Client: What surface does the binder cover on this target, a TnsA-like heteromeric transposase endonuclease subunit from Frankiaceae?

Consultant: A patch where strands, loops and parts of helices meet, with small side chains lying beside charged ones. All structures and effects on binding here come from a model, with no experiment behind them.

Client: The target sequence is: MSRHSTRRLKIRYVEAGGVDRLVLAEEAGSVAFESCRPVRVIPAYHGQRHTPGWYWSATTGGLLAYESFLERQWLTLLDFDAPVTAIATQALELHGTDVAGDWRHVPDIFTRRADGSVLIVDVKNPRRRHDPRVVQQTERTATACDRIGWAYEMVTVPPPQRYANVAWLAGYRRPLRATSRLTASITTQAATQTTVAELAAATGAPELARPVIFHLLWCQQLVCDLDTPLSERTVVRGR

The starting nanobody, numbered sequentially rather than by an antibody scheme, is: EVQLVESGGGVVQPGGSLRLSCVASRITSSPFLAAWYRQTPGNQRDWLATITPNGRTYYADSVKGRFTVSRDNAKNTVYLQMNSLRPEDTALYYCRDISRNYWGQGTLVTVSS

Backbone model:
């Protein structure tokens, strides 16, 4: 272990009830960061020069704030990512110390996976990724996450075709009402490979079936090639 | 302090079914991210299934199709329905609040003739 690994690393967070907490990194495993309020919420009158957007996440069943179009793209991809069970934006602030001094950082996205593991994602403008301050912050954040036992990724632009397809499917991410009969029919018929068009036709109600097919692709109960454009000819099969 | 209490374990024949329950014994502010694990002697706890507060479910390949996790948020209870049980499903079954790392004491399931 390096000498700087013995220094105190702390985490600040704001509980759902509004209570501000500061704990040692060793306590991170006992905190539900995905249920916390964002730590870096700037009142609208102070931050009037930008308008944060809202992304409704199927994973969390609620709204996530984002501050850039690039962040929204990654929220969409993480919301689609099968093992992700929870997503929160700006959920915590890391407080560290190294040979260059004290530092603080609020990671953009906190995610939790079904096995309980955590992935922290920072989204960076590709034009700024080589900025020495960004590089230093990324290294500090990666070291802190490793010490806590969290995975960390700094990301920029997602693969364009995959994002386009996932963004299309995101239009179907909300659960549909009264579709259990269609879902069962579609699932049974997709036991063998078929196209979107053929699967829809086989239900006898193709206009009602298409939204269900796309919802099942979003949920990954059906799978397809996401590296080529989605169409009626796209081959799908049961998970 | 939140306490998780599992129940519903017992002895069942191969091919049988059991339903496990996990009750949070204190008032919580919201439904929790709940998971089921099992452990055999000398081994690590194996993750089986997870259910989110809004009802989204996840399964390990070893139990997919046989086990179903569900919840009743009004009762602050999470269930594990186990069907087509096999002798290798014999284990101590645990409920976990994943986000806060709280574990129950476990409930024993024995699948035996």

What does the swap S99Q do in the binder's CDR3?

Consultant: S99 rests against target A32 and hydrogen bonds to target E34 and R112. The swap is predicted to be deleterious. Glutamine keeps A32 and E34 but loses the R112 bond. The binder's framework gains contacts with target D115, while its CDR2 loses those with T59 and one with T85. The longer side chain may shift how the binder sits.

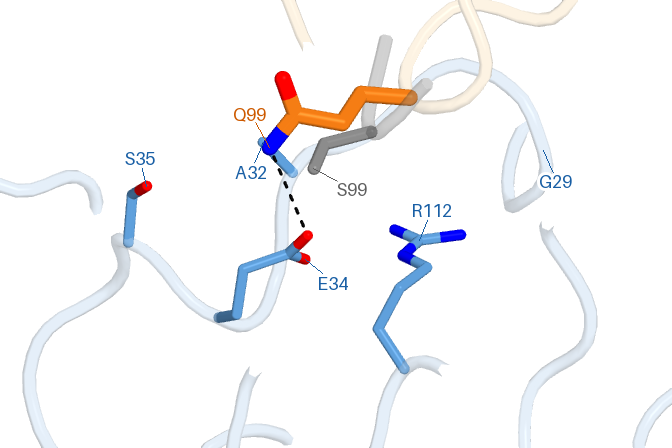
S99Q near target A32, E34 and R112, with the old side chain gray, the new one orange and target residues blue. These views use one predicted model apiece and draw its polar contacts as dashes; some don't hold up in repeat predictions, and the text doesn't count them.

Client: What about its neighbor, with R100Y?

Consultant: R100 lies against target A32. This step is predicted to be beneficial and becomes the running best. Tyrosine keeps that contact, and a ring plausibly suits a small nonpolar surface better than a charged chain does. Binder Y37 gains a hydrogen bond to the target's D115 backbone, W47 packs against D115 and T50 against A114, although S99 loses its bond to R112.

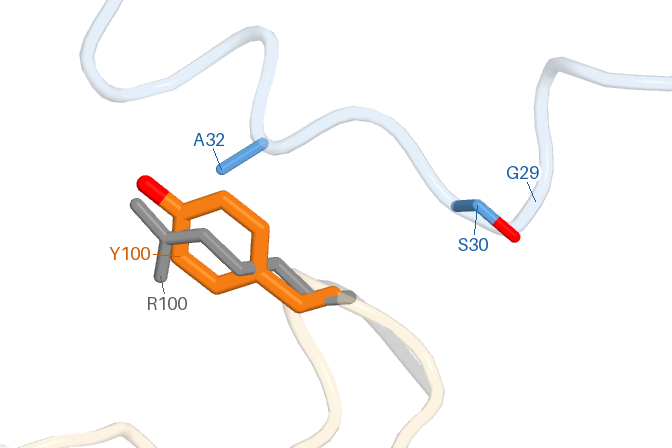
R100Y beside target G29, S30 and A32.

Client: And Y100G on that design?

Consultant: It removes the ring lying on target A32, and is predicted to be strongly deleterious. Glycine only grazes S30 and A32, and a new contact between binder N101 and target G29 does not compensate. Lost packing and a floppier loop are both likely costs.

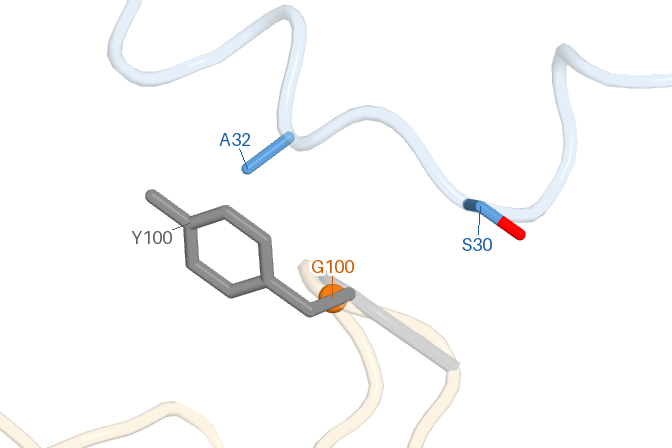
Y100G with target S30 and A32.

Client: How does T50V fare in CDR2?

Consultant: T50 packs against target A114 and hydrogen bonds to its backbone. The prediction is a highly deleterious swap, leaving no reliable placement for the binder. Valine has nearly threonine's shape, with a methyl in place of the hydroxyl, so the hydrogen bond is probably what matters.

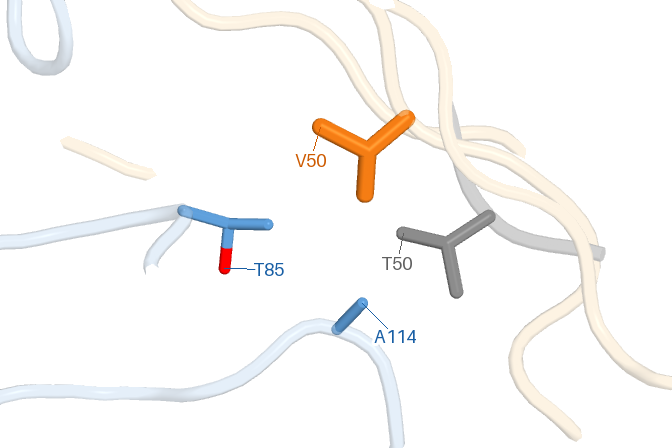
T50V near target T85 and A114.

Client: What happens with T50I?

Consultant: It replaces the same threonine, bonded to and packed against target A114. This too is predicted to be severely deleterious, and the model cannot settle on a complex. Extra nonpolar bulk apparently cannot stand in for the hydroxyl.

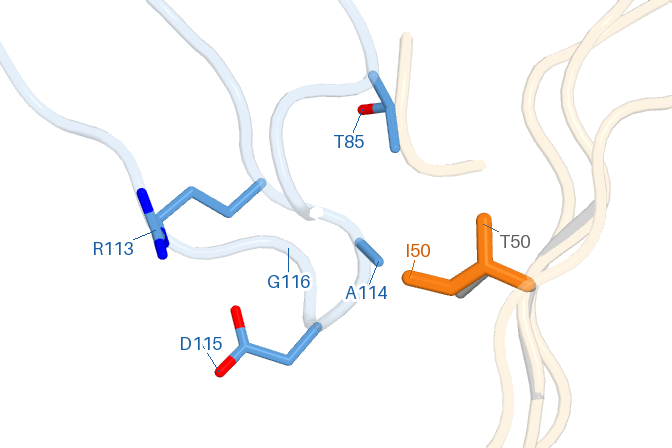
T50I laid onto the earlier design's pose, with target T85 and R113 to G116.

Client: What does S99N do?

Consultant: In the running best, S99 packs on target A32, shares a backbone-to-backbone hydrogen bond with it, and also bonds to E34. A strongly deleterious effect is predicted, with no dependable docking. Asparagine is polar too, but its amide may be too bulky to fit where the hydroxyl does.

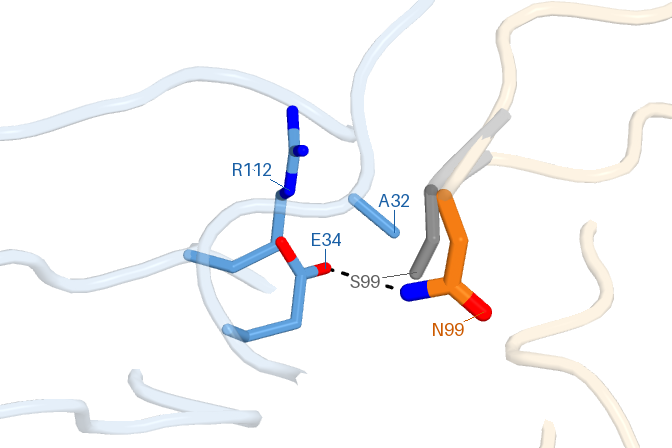
S99N near target A32, E34 and R112.

Client: And Y58D, in CDR2?

Consultant: Y58 lies across target P83, T85 and A114 and hydrogen bonds to the A82 backbone. The swap is predicted to be deleterious. The binder adopts a different pose, in which the aspartate merely brushes target R177 and A178. A short, charged side chain presumably cannot replace the ring's broad contact.

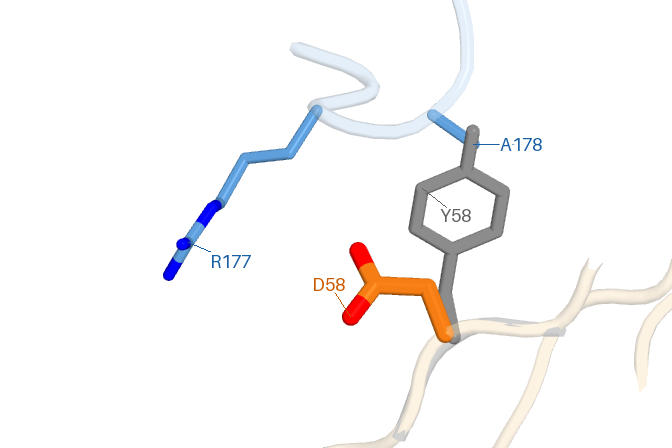
Y58D with target R177 and A178, the old binder laid onto the new pose.

Client: How about S99Y?

Consultant: That puts a ring in place of the serine bonded to target A32 and E34. It is predicted to be very deleterious, and no convincing complex emerges. Tyrosine offers a hydroxyl, but much farther from the backbone, which again suggests a site with little room.

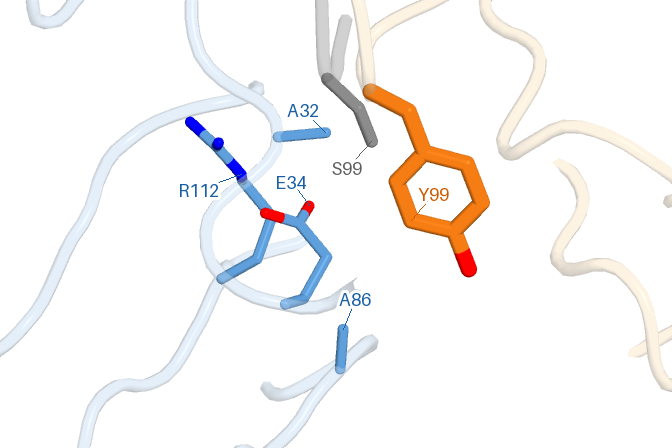
S99Y among target A32, E34, A86 and R112.

Client: What about N101L, further along CDR3?

Consultant: N101 makes only glancing contact with target G29 and S30. Here the predicted effect is beneficial, so the running best is now R100Y/N101L. Leucine packs against G29, and their backbones hydrogen bond. Binder Y100 spreads onto target S30 and V31, and the S99 backbone bonds to R112, while the Y58 bond to A82 and the S99 backbone bond to A32 disappear. Glycine leaves the target's backbone exposed, and leucine may cover it in a way that seats the whole loop better.

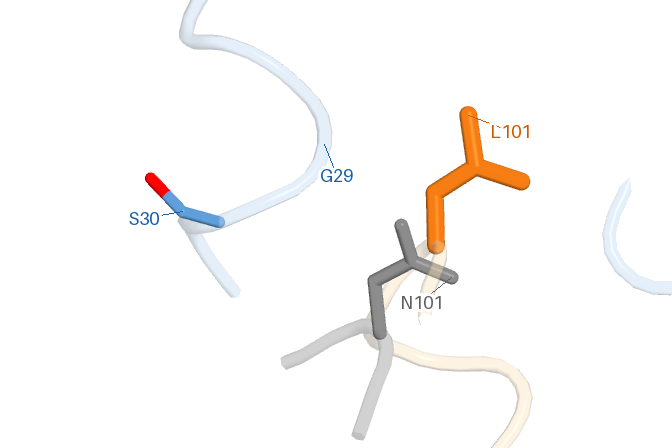
N101L beside target G29 and S30.

Client: What does S99D do there?

Consultant: S99 now touches target A32, bonds to E34, and reaches R112 through its backbone. The swap is predicted to be heavily deleterious, with no trustworthy pose. Aspartate would put a negative charge beside E34. Repulsion could contribute, but the uncharged replacements also fare badly, so size is the likelier common cause.

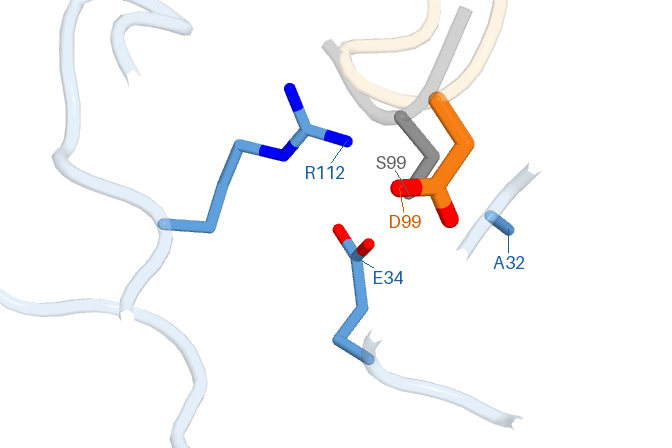
S99D laid onto the earlier design's pose, with target A32, E34 and R112.

Client: And I98L, also in CDR3?

Consultant: I98 nestles against target R112, A114 and G116, and its backbone hydrogen bonds to R112. The model predicts a strongly deleterious result and cannot place the binder with confidence. Leucine is the same size but branches farther from the backbone, so this spot seems to demand a particular shape as well as hydrophobicity.

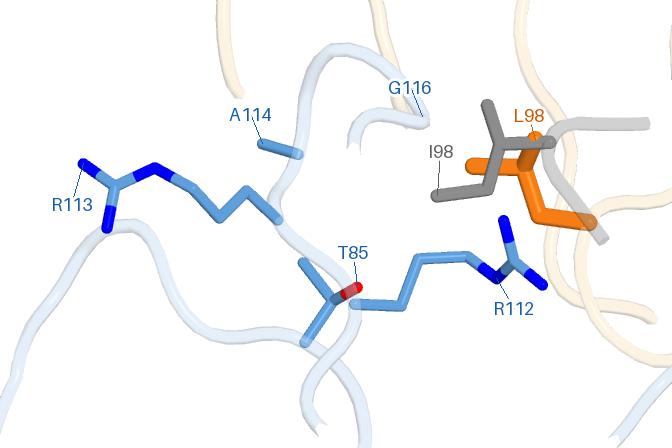
I98L near target T85, R112, A114 and G116.

Client: How does L33Q do in CDR1?

Consultant: L33 by now hardly reaches target T85. The step is predicted to be beneficial and joins the running best. Glutamine hydrogen bonds to T85. An amide probably makes a better partner for this polar threonine than a loosely touching hydrocarbon.

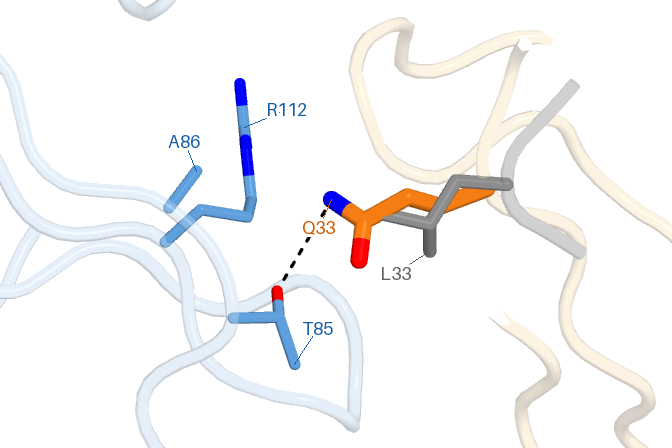
L33Q with target T85, A86 and R112.

Client: What if Y100R restores the original arginine?

Consultant: Y100 covers target S30, V31 and A32. Reverting it is predicted to be deleterious. Arginine hydrogen bonds to the S30 backbone but gives up that packing, and the backbones of binder I98 and S99 both lose their bonds to target R112. The ring seems to help hold its neighbors in position.

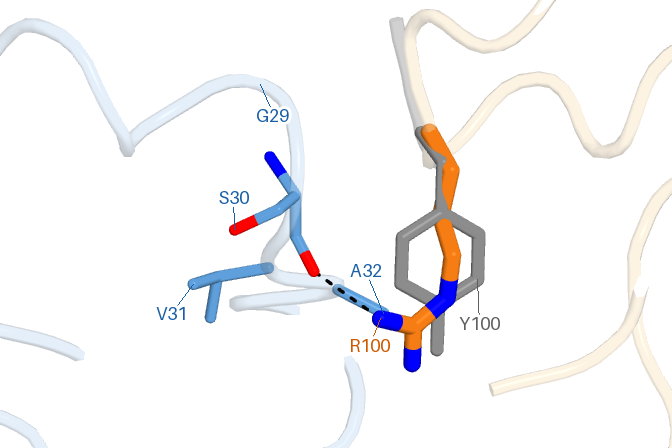
Y100R beside target G29, S30, V31 and A32.

Client: And R96H, at the base of CDR3?

Consultant: R96 only skims target D115 and G116. Histidine is predicted to be sharply deleterious, leaving the binding mode uncertain. Such light contacts do not explain this. Arginine might support the loop's shape or offer a favorable charge near D115.

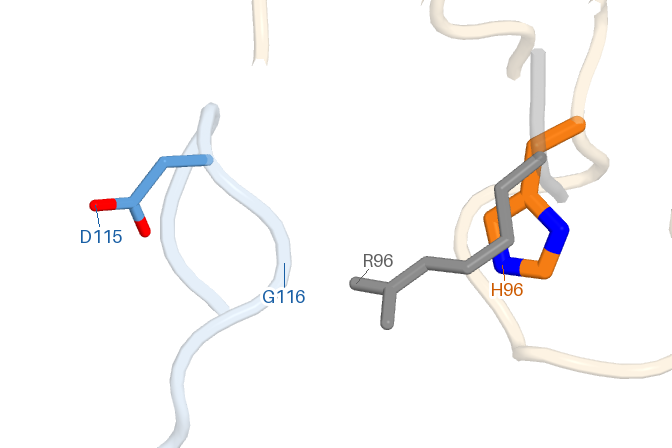
R96H near target D115 and G116.

Client: What about Y102W in the same loop?

Consultant: Y102 leans on target S30. The swap is predicted to be about neutral, and the running best keeps tyrosine. Tryptophan makes no consistent contact with the target, which suggests that this contact contributes little.

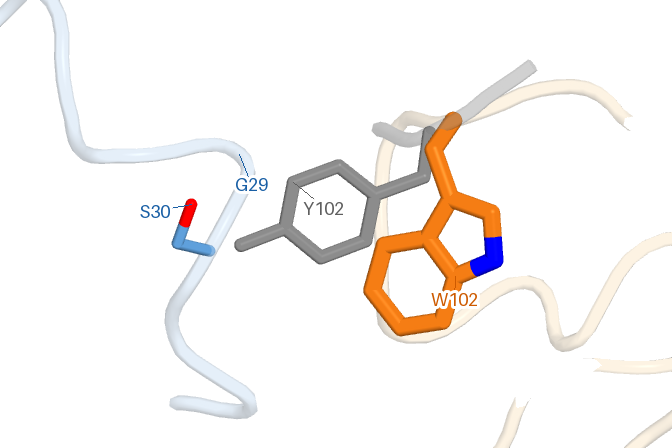
Y102W near target G29 and S30.

Client: How does Y58D fare on the current design?

Consultant: Y58 now packs against target T85 and A114, without the earlier A82 bond. This time the swap is predicted to be strongly deleterious, with no credible pose. Aspartate does poorly with or without that bond to lose, which points to the ring's packing as its main contribution.

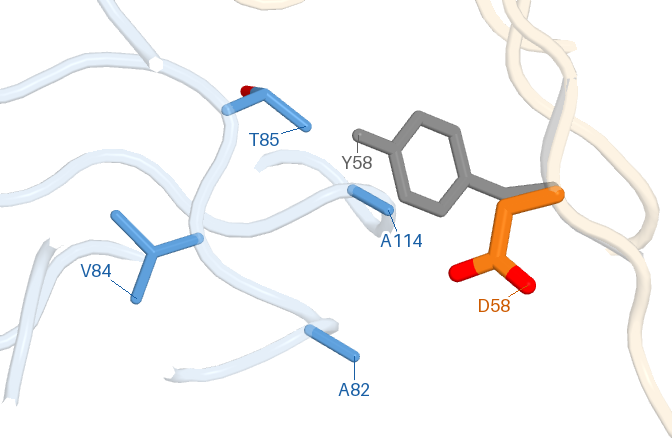
Y58D laid onto the earlier design's pose, with target A82, V84, T85 and A114.

Client: Which design comes out best overall?

Consultant: L33Q/R100Y/N101L, which is predicted to bind far better than the start and has a confidently modelled interface.

Its sequence is: EVQLVESGGGVVQPGGSLRLSCVASRITSSPFQAAWYRQTPGNQRDWLATITPNGRTYYADSVKGRFTVSRDNAKNTVYLQMNSLRPEDTALYYCRDISYLYWGQGTLVTVSS

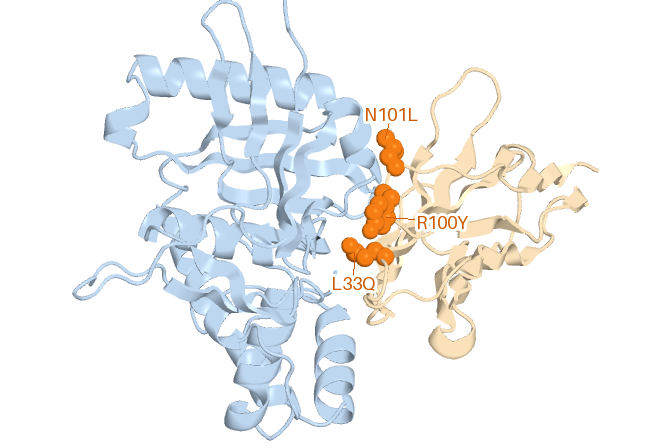
The whole final complex, target pale blue and binder pale orange, with side chains that differ from the start as orange spheres.

Client: So what does this target want from a binder?

Consultant: The predictions favor a close fit to two stretches, with hydrogen bonds to exposed backbone. Along target G29 to E34, they favor a small hydroxyl at binder position 99 for E34, an aromatic ring at 100 over S30 to A32, and leucine at 101 against G29. Position 102 accepts either tyrosine or tryptophan.

Around target R112 to G116 and nearby T85, they favor isoleucine's shape at binder position 98, threonine's hydroxyl at 50, a ring at 58 and a hydrogen-bonding amide at 33. Framework Y37 and W47 bond to the target's D115 and A114 backbone, though no step tests them. R96 is worth keeping despite its slight contact.

The swaps to avoid, on these predictions, are larger residues at 99, nonpolar ones at 50, leucine at 98, aspartate at 58, histidine at 96, and glycine or arginine at 100. Even conservative swaps can be costly where the fit is already close, and the predicted gains come where the original side chain makes only limited contact.